The target is a zinc-hook domain-containing protein from Candidatus Marsarchaeota group 1.

Target sequence: MVAKVSSEDLKKRIIEIERNIKLLEKRKKQFEENTKKIISSAACPLCLQPLSLEYKHDYLERIARYTQEIDIQLRTLYAQLDDLKLKLHSNV

Starting minibinder sequence: GKKQYFYRLRIIARKPDGTEEVHMKIAAVEVDENGNARLVLRPPKGLYINPTVRMRSLNKDSYDDEAIAREVKRIIEKKLGVKAEVEVIPQ

The two are predicted to dock like this:
């Protein structure tokens, strides 16, 4: 059994991290697109109720929190990616 | 119609005991056809402020960033008894 991480295992982990980064960046872009729709809307597209200033404000605060959480995760993933790439090149 | 504006703010609140808190908040402003404005701001945890605000520096198409920062600073310092710095974040 492999007791140490092989070069092939490092490459697989790198690919997985890059996939997760892409997924998180896509989700962040979706939040940006939804924000534009909500800000410009007079009414909810599902229930047609008027969207109040308070509702839009609270929606934007929630999105900002979700986006901040995504940014934290992205920083962690990029740091892990850099570490793995160094290990791959150093053959350690 | 009414026009709505949204601003991202960095709020740095400095309490008299030297404690400093940094908050990222949204300020939402609605201006009616007569130029009357109201502000929705939910300040840092533990405080509710829902002021109706009349702002003299409004233009019909946008709020002036400096006017928003000044008004938010005034409200926080008055309501909380703290010093605050307020900065409008672009975008």
């Amino acid at each position: 059994m492999v007791a140490k991480v092989s070069s092939e295992d490092l490459k697989k982990r790198i690919i997985e991290i890059e996939r997760n980064i892409k997924l998180l960046e896509k989700r962040k872009k979706q939040f940006e697109e939804n924000t534009k729709k909500i800000i410009s809307s007079a009414a909810c597209p599902l229930c047609l109720q008027p969207l109040s200033l308070e509702y839009k404000h609270d929606y934007l605060e929630r999105i900002a929190r979700y986006t901040q959480e995504i940014d934290i995760q992205l920083r962690t993933l990029y740091a892990q990616l850099d570490d793995l790439k160094l290990k791959l090149h150093s053959n350690v | 119609g009414k026009k709505q504006y949204f601003y991202r703010l960095r709020i740095i609140a400095r309490k008299p005991d030297g404690t400093e808190e940094v908050h990222m908040k949204i300020a939402a402003v609605e201006v009616d056809e007569n130029g009357n404005a109201r502000l929705v701001l939910r300040p840092p945890k533990g405080l509710y402020i829902n002021p109706t605000v009349r702002m003299r520096s409004l233009n019909k198409d946008s709020y002036d960033d400096e006017a928003i920062a000044r008004e938010v600073k005034r409200i926080i310092e008055k309501k909380l008894g703290v010093k605050a710095e307020v900065e409008v974040i672009p975008q």

All structures and binding changes here are computed from models of the interface, and none is measured.

## Mutant 1: Q4W

If the binder is given Q4W, it is predicted to bind far worse than the starting design. Gln4, on the binder's first strand, lies against target Leu53 and Lys56 and hydrogen bonds to the lysine. Tryptophan is much larger and lacks glutamine's acceptor oxygen, either of which may explain why no reliable complex emerges. The starting design remains the current lead.

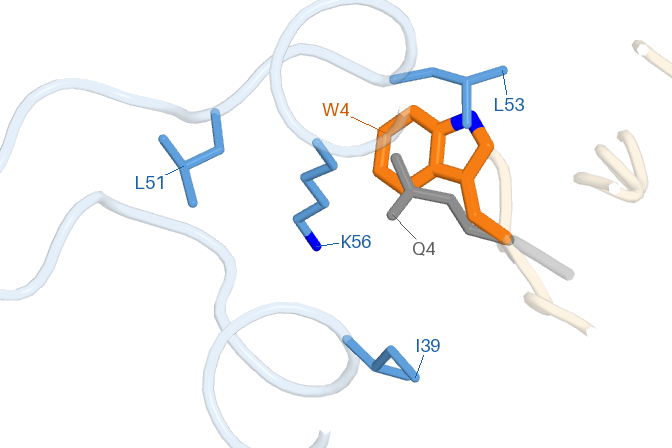
Q4W, with the old side chain in gray, the new one in orange, and target Ile39, Leu51, Leu53 and Lys56 in blue. These views use one predicted model apiece and draw its polar contacts as dashes; the text counts only contacts that most of the models share.

## Mutant 2: L41V

In the modelled complex, the L41V mutant binds more favorably than the current lead. This binder loop residue only grazes target His57, whether it is leucine or the smaller valine, so the contacts do not explain the gain. L41V is carried forward.

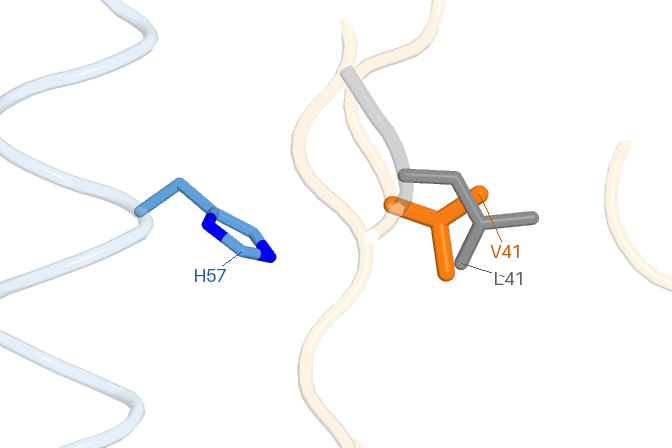
L41V, shown with target His57.

## Mutant 3: A28N/E30D

Taken as a pair, A28N/E30D appears to strongly disfavor predicted binding. On the binder's second strand, Ala28 sits against target Leu53 and His57, and Glu30 also rests on Leu53. Asparagine may crowd the alanine's site, and the shorter aspartate may fall short of the leucine. The mutant cannot be placed with confidence, and the two effects cannot be separated. Neither mutation is kept.

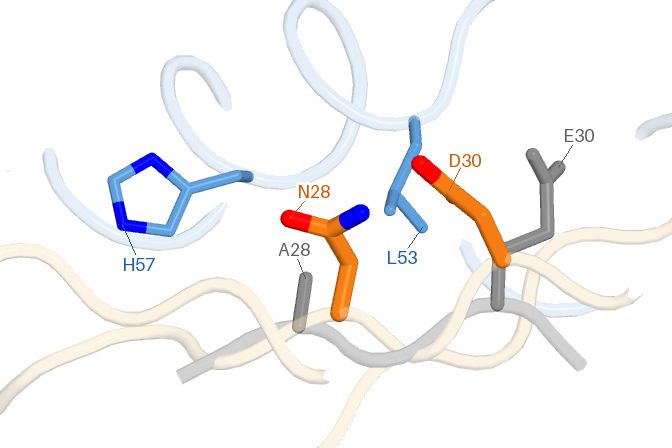
A28N/E30D laid onto the current lead's pose, with target Leu53 and His57.

## Mutant 4: A28K

With A28K, the binder is expected to bind far worse than the current lead. A long, charged side chain replaces the methyl group that meets target Leu53 and His57, and the model finds no convincing bound arrangement. This single change suggests that the site has little room, little tolerance for charge, or both. Ala28 stays.

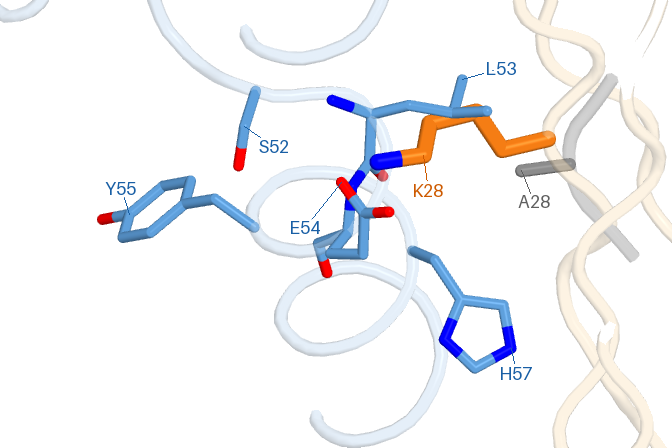
A28K overlaid on the current lead's pose, with target residues including Leu53, Glu54 and His57.

## Mutant 5: F6A/R42N

Modelled with the target, F6A/R42N binds much less favorably than the current lead. Binder Phe6, on the first strand, spans target Ile39, Leu53, Lys56 and Leu60. Binder Arg42, in a loop, lies against target His57 and forms a salt bridge with Asp58. The mutant gives up both the ring and the charge, and either loss could account for its uncertain placement. Both mutations are dropped.

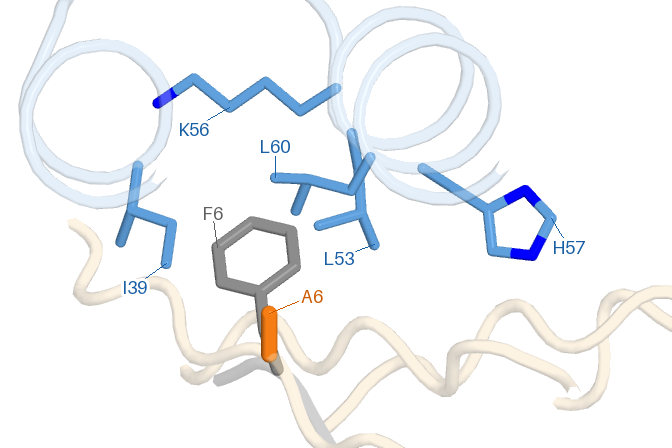
F6A among target Ile39, Leu53, Lys56, His57 and Leu60.

## Mutant 6: Q4Y/I26F

Together, Q4Y/I26F is predicted to weaken binding severely. Ile26, on the binder's second strand, makes backbone hydrogen bonds to target His57 and Glu61 and nestles against both, as well as Leu60. Phenylalanine changes the shape offered there, while tyrosine removes the Gln4 amide near target Lys56. No dependable structure shows which matters more, and the current lead stands.

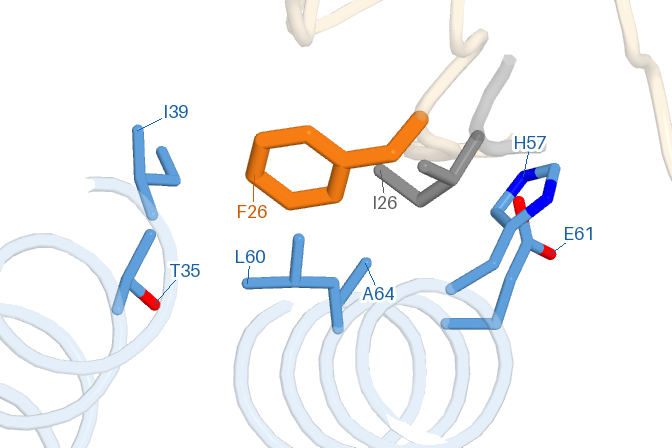
I26F with target residues including His57, Leu60, Glu61 and Ala64.

## Mutant 7: F6T/I26V

If the binder carries F6T/I26V, it is predicted to bind far worse than the current lead. Binder Phe6 and Ile26 both touch target Leu60, and both replacements are smaller, with threonine also adding polarity. Thinning this shared hydrophobic patch plausibly explains why the binder finds no settled position, though neither mutation is isolated. The pair is discarded.

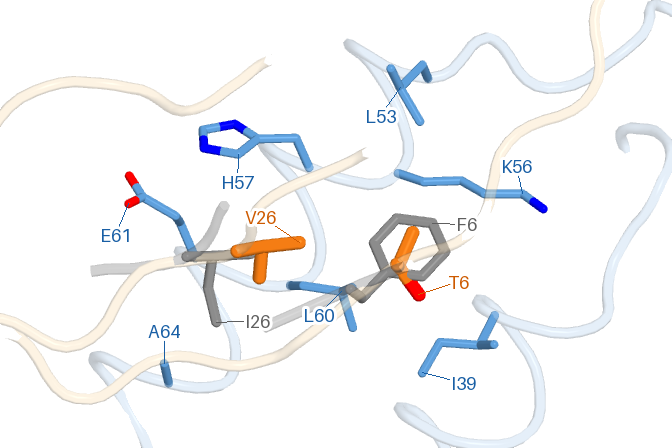
F6T/I26V laid onto the current lead's pose, with target residues including Ile39, Leu53, His57 and Leu60.

## Mutant 8: I26Y

In the computed complex, I26Y binds less favorably than the current lead. Tyr26 keeps the backbone hydrogen bonds to target His57 and Glu61 and still meets Leu60 and Glu61, but it no longer packs against His57. Elsewhere, binder Lys25 gains packing against target Glu61, and binder Gln91 loses touch with target Ile39. A ring can evidently be accommodated, but branched isoleucine seems to fit this helical surface better and is retained.

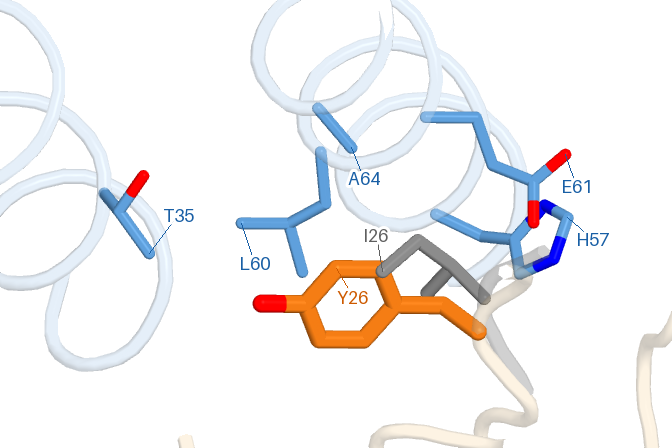
I26Y with target Thr35, His57, Leu60, Glu61 and Ala64.

## Mutant 9: A28L/Q91N

As a pair, A28L/Q91N appears highly unfavorable for modelled binding. Leucine adds nonpolar bulk where Ala28 meets target Leu53 and His57, and asparagine shortens the binder's last residue, which touches target Ile39. No trustworthy complex results. Crowding at position 28 would agree with A28K, though Q91N may contribute. Neither is adopted.

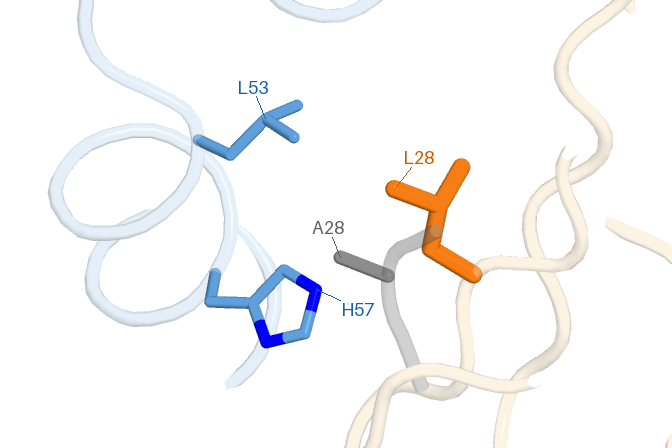
A28L beside target Leu53 and His57.

## Mutant 10: Q4S/A28M

Given Q4S/A28M, the binder is expected to bind much worse than the current lead. Both original residues touch target Leu53. Serine may be too short to keep the hydrogen bond to target Lys56, and methionine again enlarges position 28. These remain inferences because the mutant has no well-defined bound position. The current lead is unchanged.

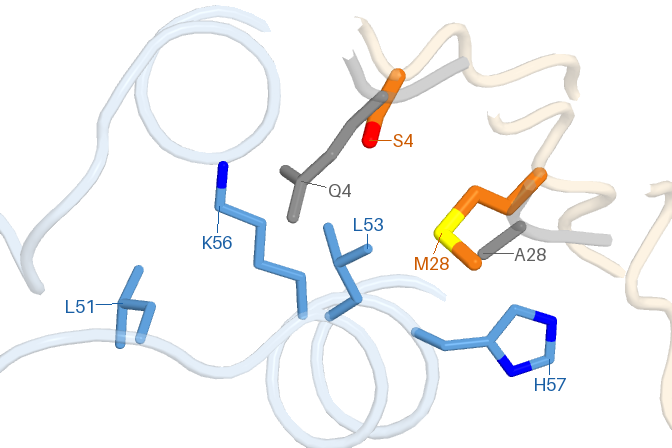
Q4S/A28M with target Leu51, Leu53, Lys56 and His57.

## Mutant 11: F6E

In the model, F6E binds far less favorably than the current lead. It swaps the ring facing target Ile39, Leu53 and Leu60 for a carboxylate, and no reliable complex is found. Any attraction to nearby target Lys56 probably cannot repay the lost hydrophobic packing and the cost of burying a charge. Phe6 stays.

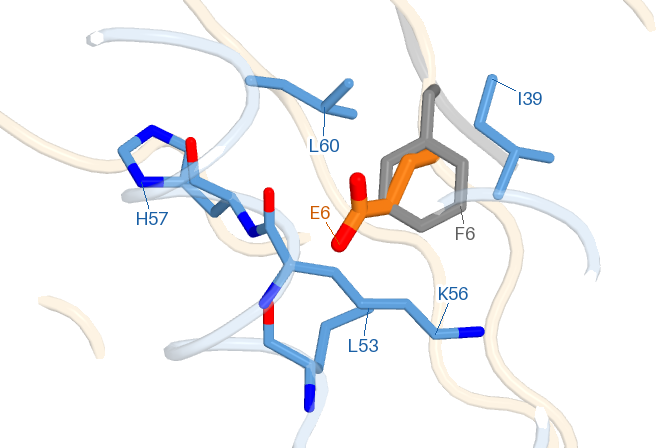
F6E overlaid on the current lead's pose, with target Ile39, Leu53, Lys56, His57 and Leu60.

## Mutant 12: I26E

Taken on its own, I26E is predicted to strongly disfavor binding. Glutamate could in principle keep the backbone hydrogen bonds of Ile26, but it would bring a negative charge beside the target's hydrophobic Leu60 and acidic Glu61. That mismatch may be why the binder's placement becomes uncertain. The mutation is not kept.

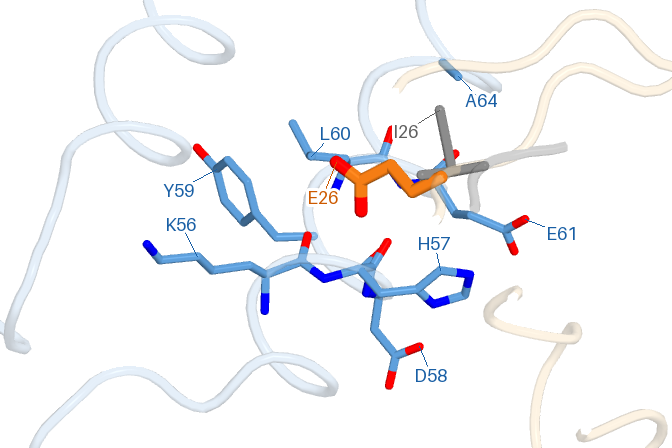
I26E laid onto the current lead's pose, with target residues including His57, Asp58, Leu60 and Glu61.

## Mutant 13: F6Y/R38H

If the binder is given F6Y/R38H, it is predicted to bind worse than the current lead. Tyr6 still covers target Ile39, Leu53 and Leu60 but loses Lys56. On the binder's third strand, His38 makes only a hydrogen bond to target Glu54, where Arg38 forms a salt bridge and also leans on Leu53. Binder Arg42 gains packing against target Asp58, while binder Gln91 leaves target Ile39. Either mutation could cause the decline, and both are dropped.

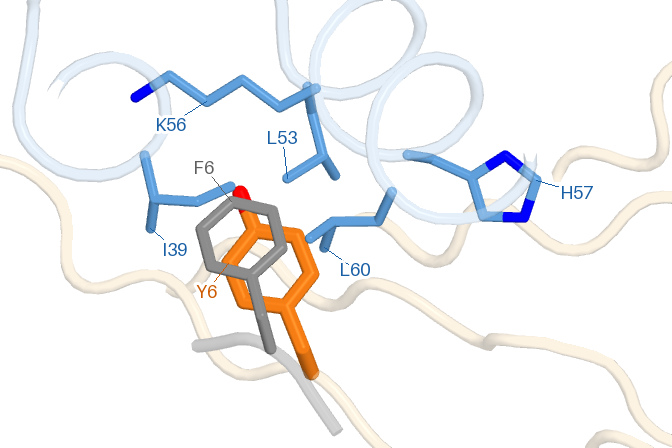
F6Y among target Ile39, Leu53, Lys56, His57 and Leu60.

## Mutant 14: K25Y/A28V

Modelled against the target, K25Y/A28V binds far less favorably than the current lead. Tyrosine cannot make the salt bridge that joins Lys25, on the binder's second strand, to target Glu61. Valine adds branching where Ala28 meets target Leu53 and His57. Lost charge pairing and crowding are both plausible causes, with no credible complex to distinguish them. The current lead holds.

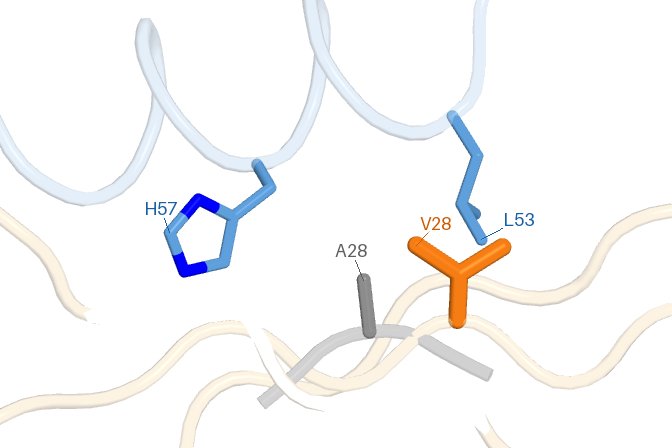
A28V overlaid on the current lead's pose, beside target Leu53 and His57.

## Mutant 15: R8M/A37R

Taken together, R8M/A37R appears to improve predicted binding over the current lead. Arg8, on the binder's first strand, has no lasting contact with the target, whereas Met8 rests on target Ala64, a suitable partner for a nonpolar side chain. Position 37, on the third strand, makes no consistent target contact before or after.

Elsewhere, binder Val22 gains a backbone hydrogen bond to target Gln68, and binder Met24 settles against the same residue. Binder Arg42 adds a hydrogen bond to target His57, while binder Gln91 loses target Ile39. The interface thus reaches further along the target helix. Met8 offers the more direct explanation, but A37R may act indirectly. Both mutations are carried forward.

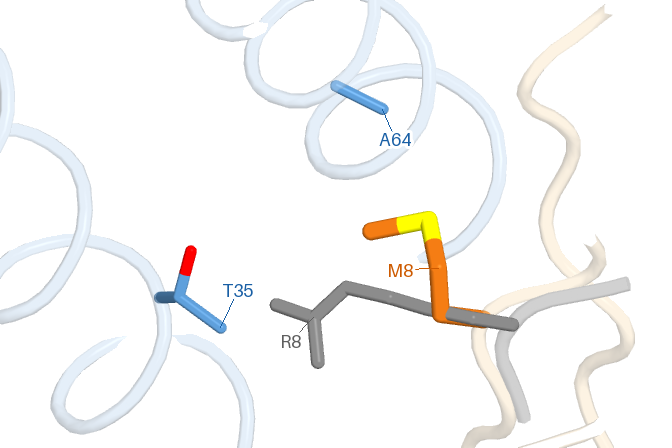
R8M with target Thr35 and Ala64.

## Mutant 16: F6L/V22I

With F6L/V22I, the binder is expected to bind far worse than the current lead. Leucine is hydrophobic but lacks the broad ring that spans target Ile39, Leu53, Lys56 and Leu60. Val22, on the binder's second strand, makes a backbone hydrogen bond to target Gln68 that isoleucine could in principle preserve. F6L is therefore the likelier cause, though it is not isolated and the bound structure is uncertain. Neither mutation is kept.

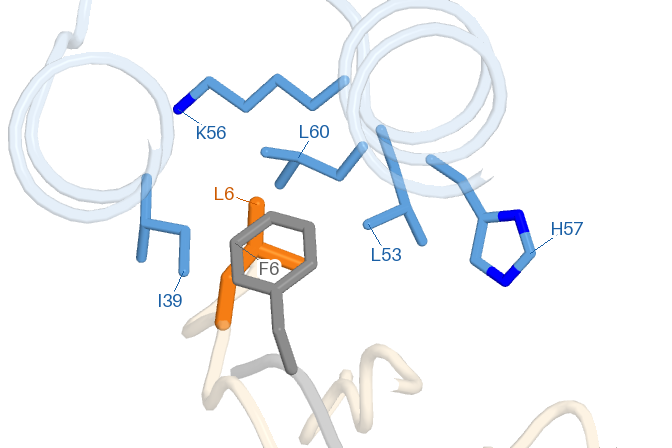
F6L with target Ile39, Leu53, Lys56, His57 and Leu60.

## Mutant 17: F6Y/A28F

In the prediction, F6Y/A28F binds much less favorably than the current lead. Tyrosine adds a hydroxyl at the hydrophobic patch, and phenylalanine puts a large ring where Ala28 meets target Leu53 and His57. This mutant has no clear bound position, whereas F6Y/R38H keeps one, which points toward bulk at position 28 as the main problem. The pair is set aside.

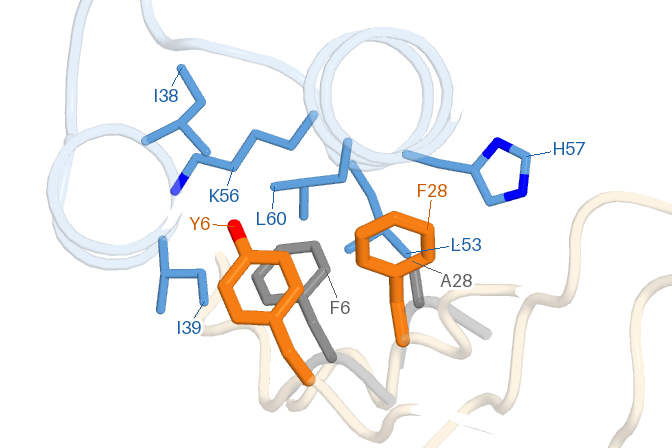
F6Y/A28F laid onto the current lead's pose, with target residues including Ile39, Leu53, His57 and Leu60.

## Mutant 18: E30Q

On its own, E30Q is predicted to impair binding heavily. Binder Glu30 lies against target Leu53 and forms no salt bridge with the target, yet the similarly sized, neutral glutamine yields no dependable complex. The contacts do not explain so large a loss. Glu30 stays.

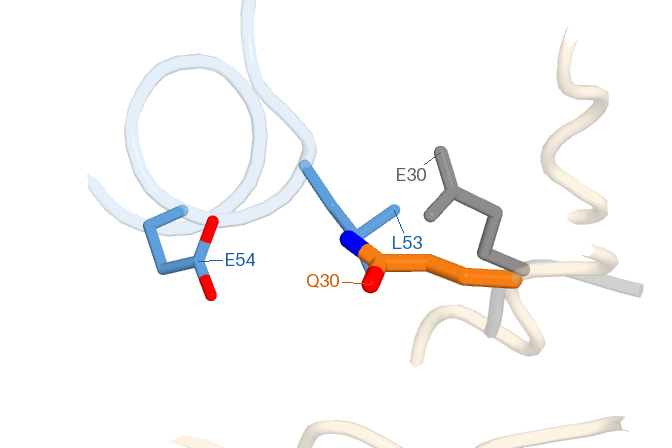
E30Q overlaid on the current lead's pose, with target Leu53 and Glu54.

## The resulting design

The best design is R8M/A37R/L41V. It is predicted to bind far better than the starting design, and its interface is modelled with confidence.

Final sequence: GKKQYFYMLRIIARKPDGTEEVHMKIAAVEVDENGNRRLVVRPPKGLYINPTVRMRSLNKDSYDDEAIAREVKRIIEKKLGVKAEVEVIPQ

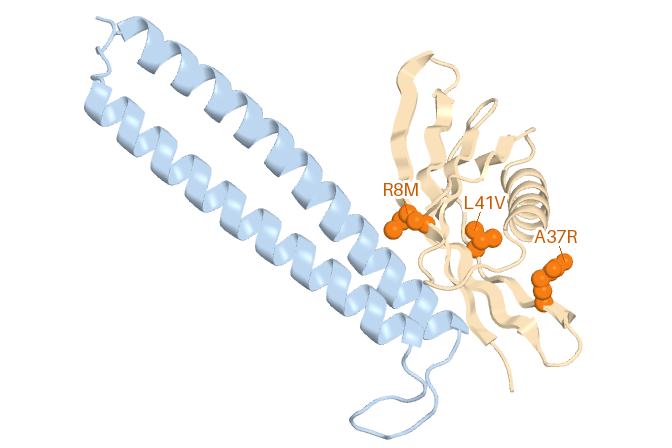
The whole final complex, with the target in pale blue, the binder in pale orange and the R8M/A37R/L41V side chains as orange spheres.

## What the target wants

The predictions favor binder strands laid against the target's helical face, centred on Leu53, His57 and Leu60. On the binder, they prefer aromatic Phe6, branched and nonpolar Ile26 with its backbone hydrogen bonds, and small Ala28. Every mutant that enlarges position 28 fares far worse, although only lysine is tested alone.

Around this centre, the favored design answers the target's acids with positive side chains: binder Lys25, Arg38 and Arg42 pair with target Glu61, Glu54 and Asp58, respectively. These binder residues change only in double mutants, so their individual value is uncertain. Binder Gln4 supplies a hydrogen bond to target Lys56, and binder Val40 adds nonpolar packing against target Leu53, Glu54 and His57. Further along, the best design meets target Ala64 with Met8 and target Gln68 with Val22 and Met24.

The predictions support keeping Met8 and Arg37 together, along with Val41 and Glu30, whose contacts do not explain their value. They argue against acidic residues at binder positions 6 and 26, losing the ring at 6, tyrosine at 26, a bulky aromatic at 4, and side chains larger than alanine at 28.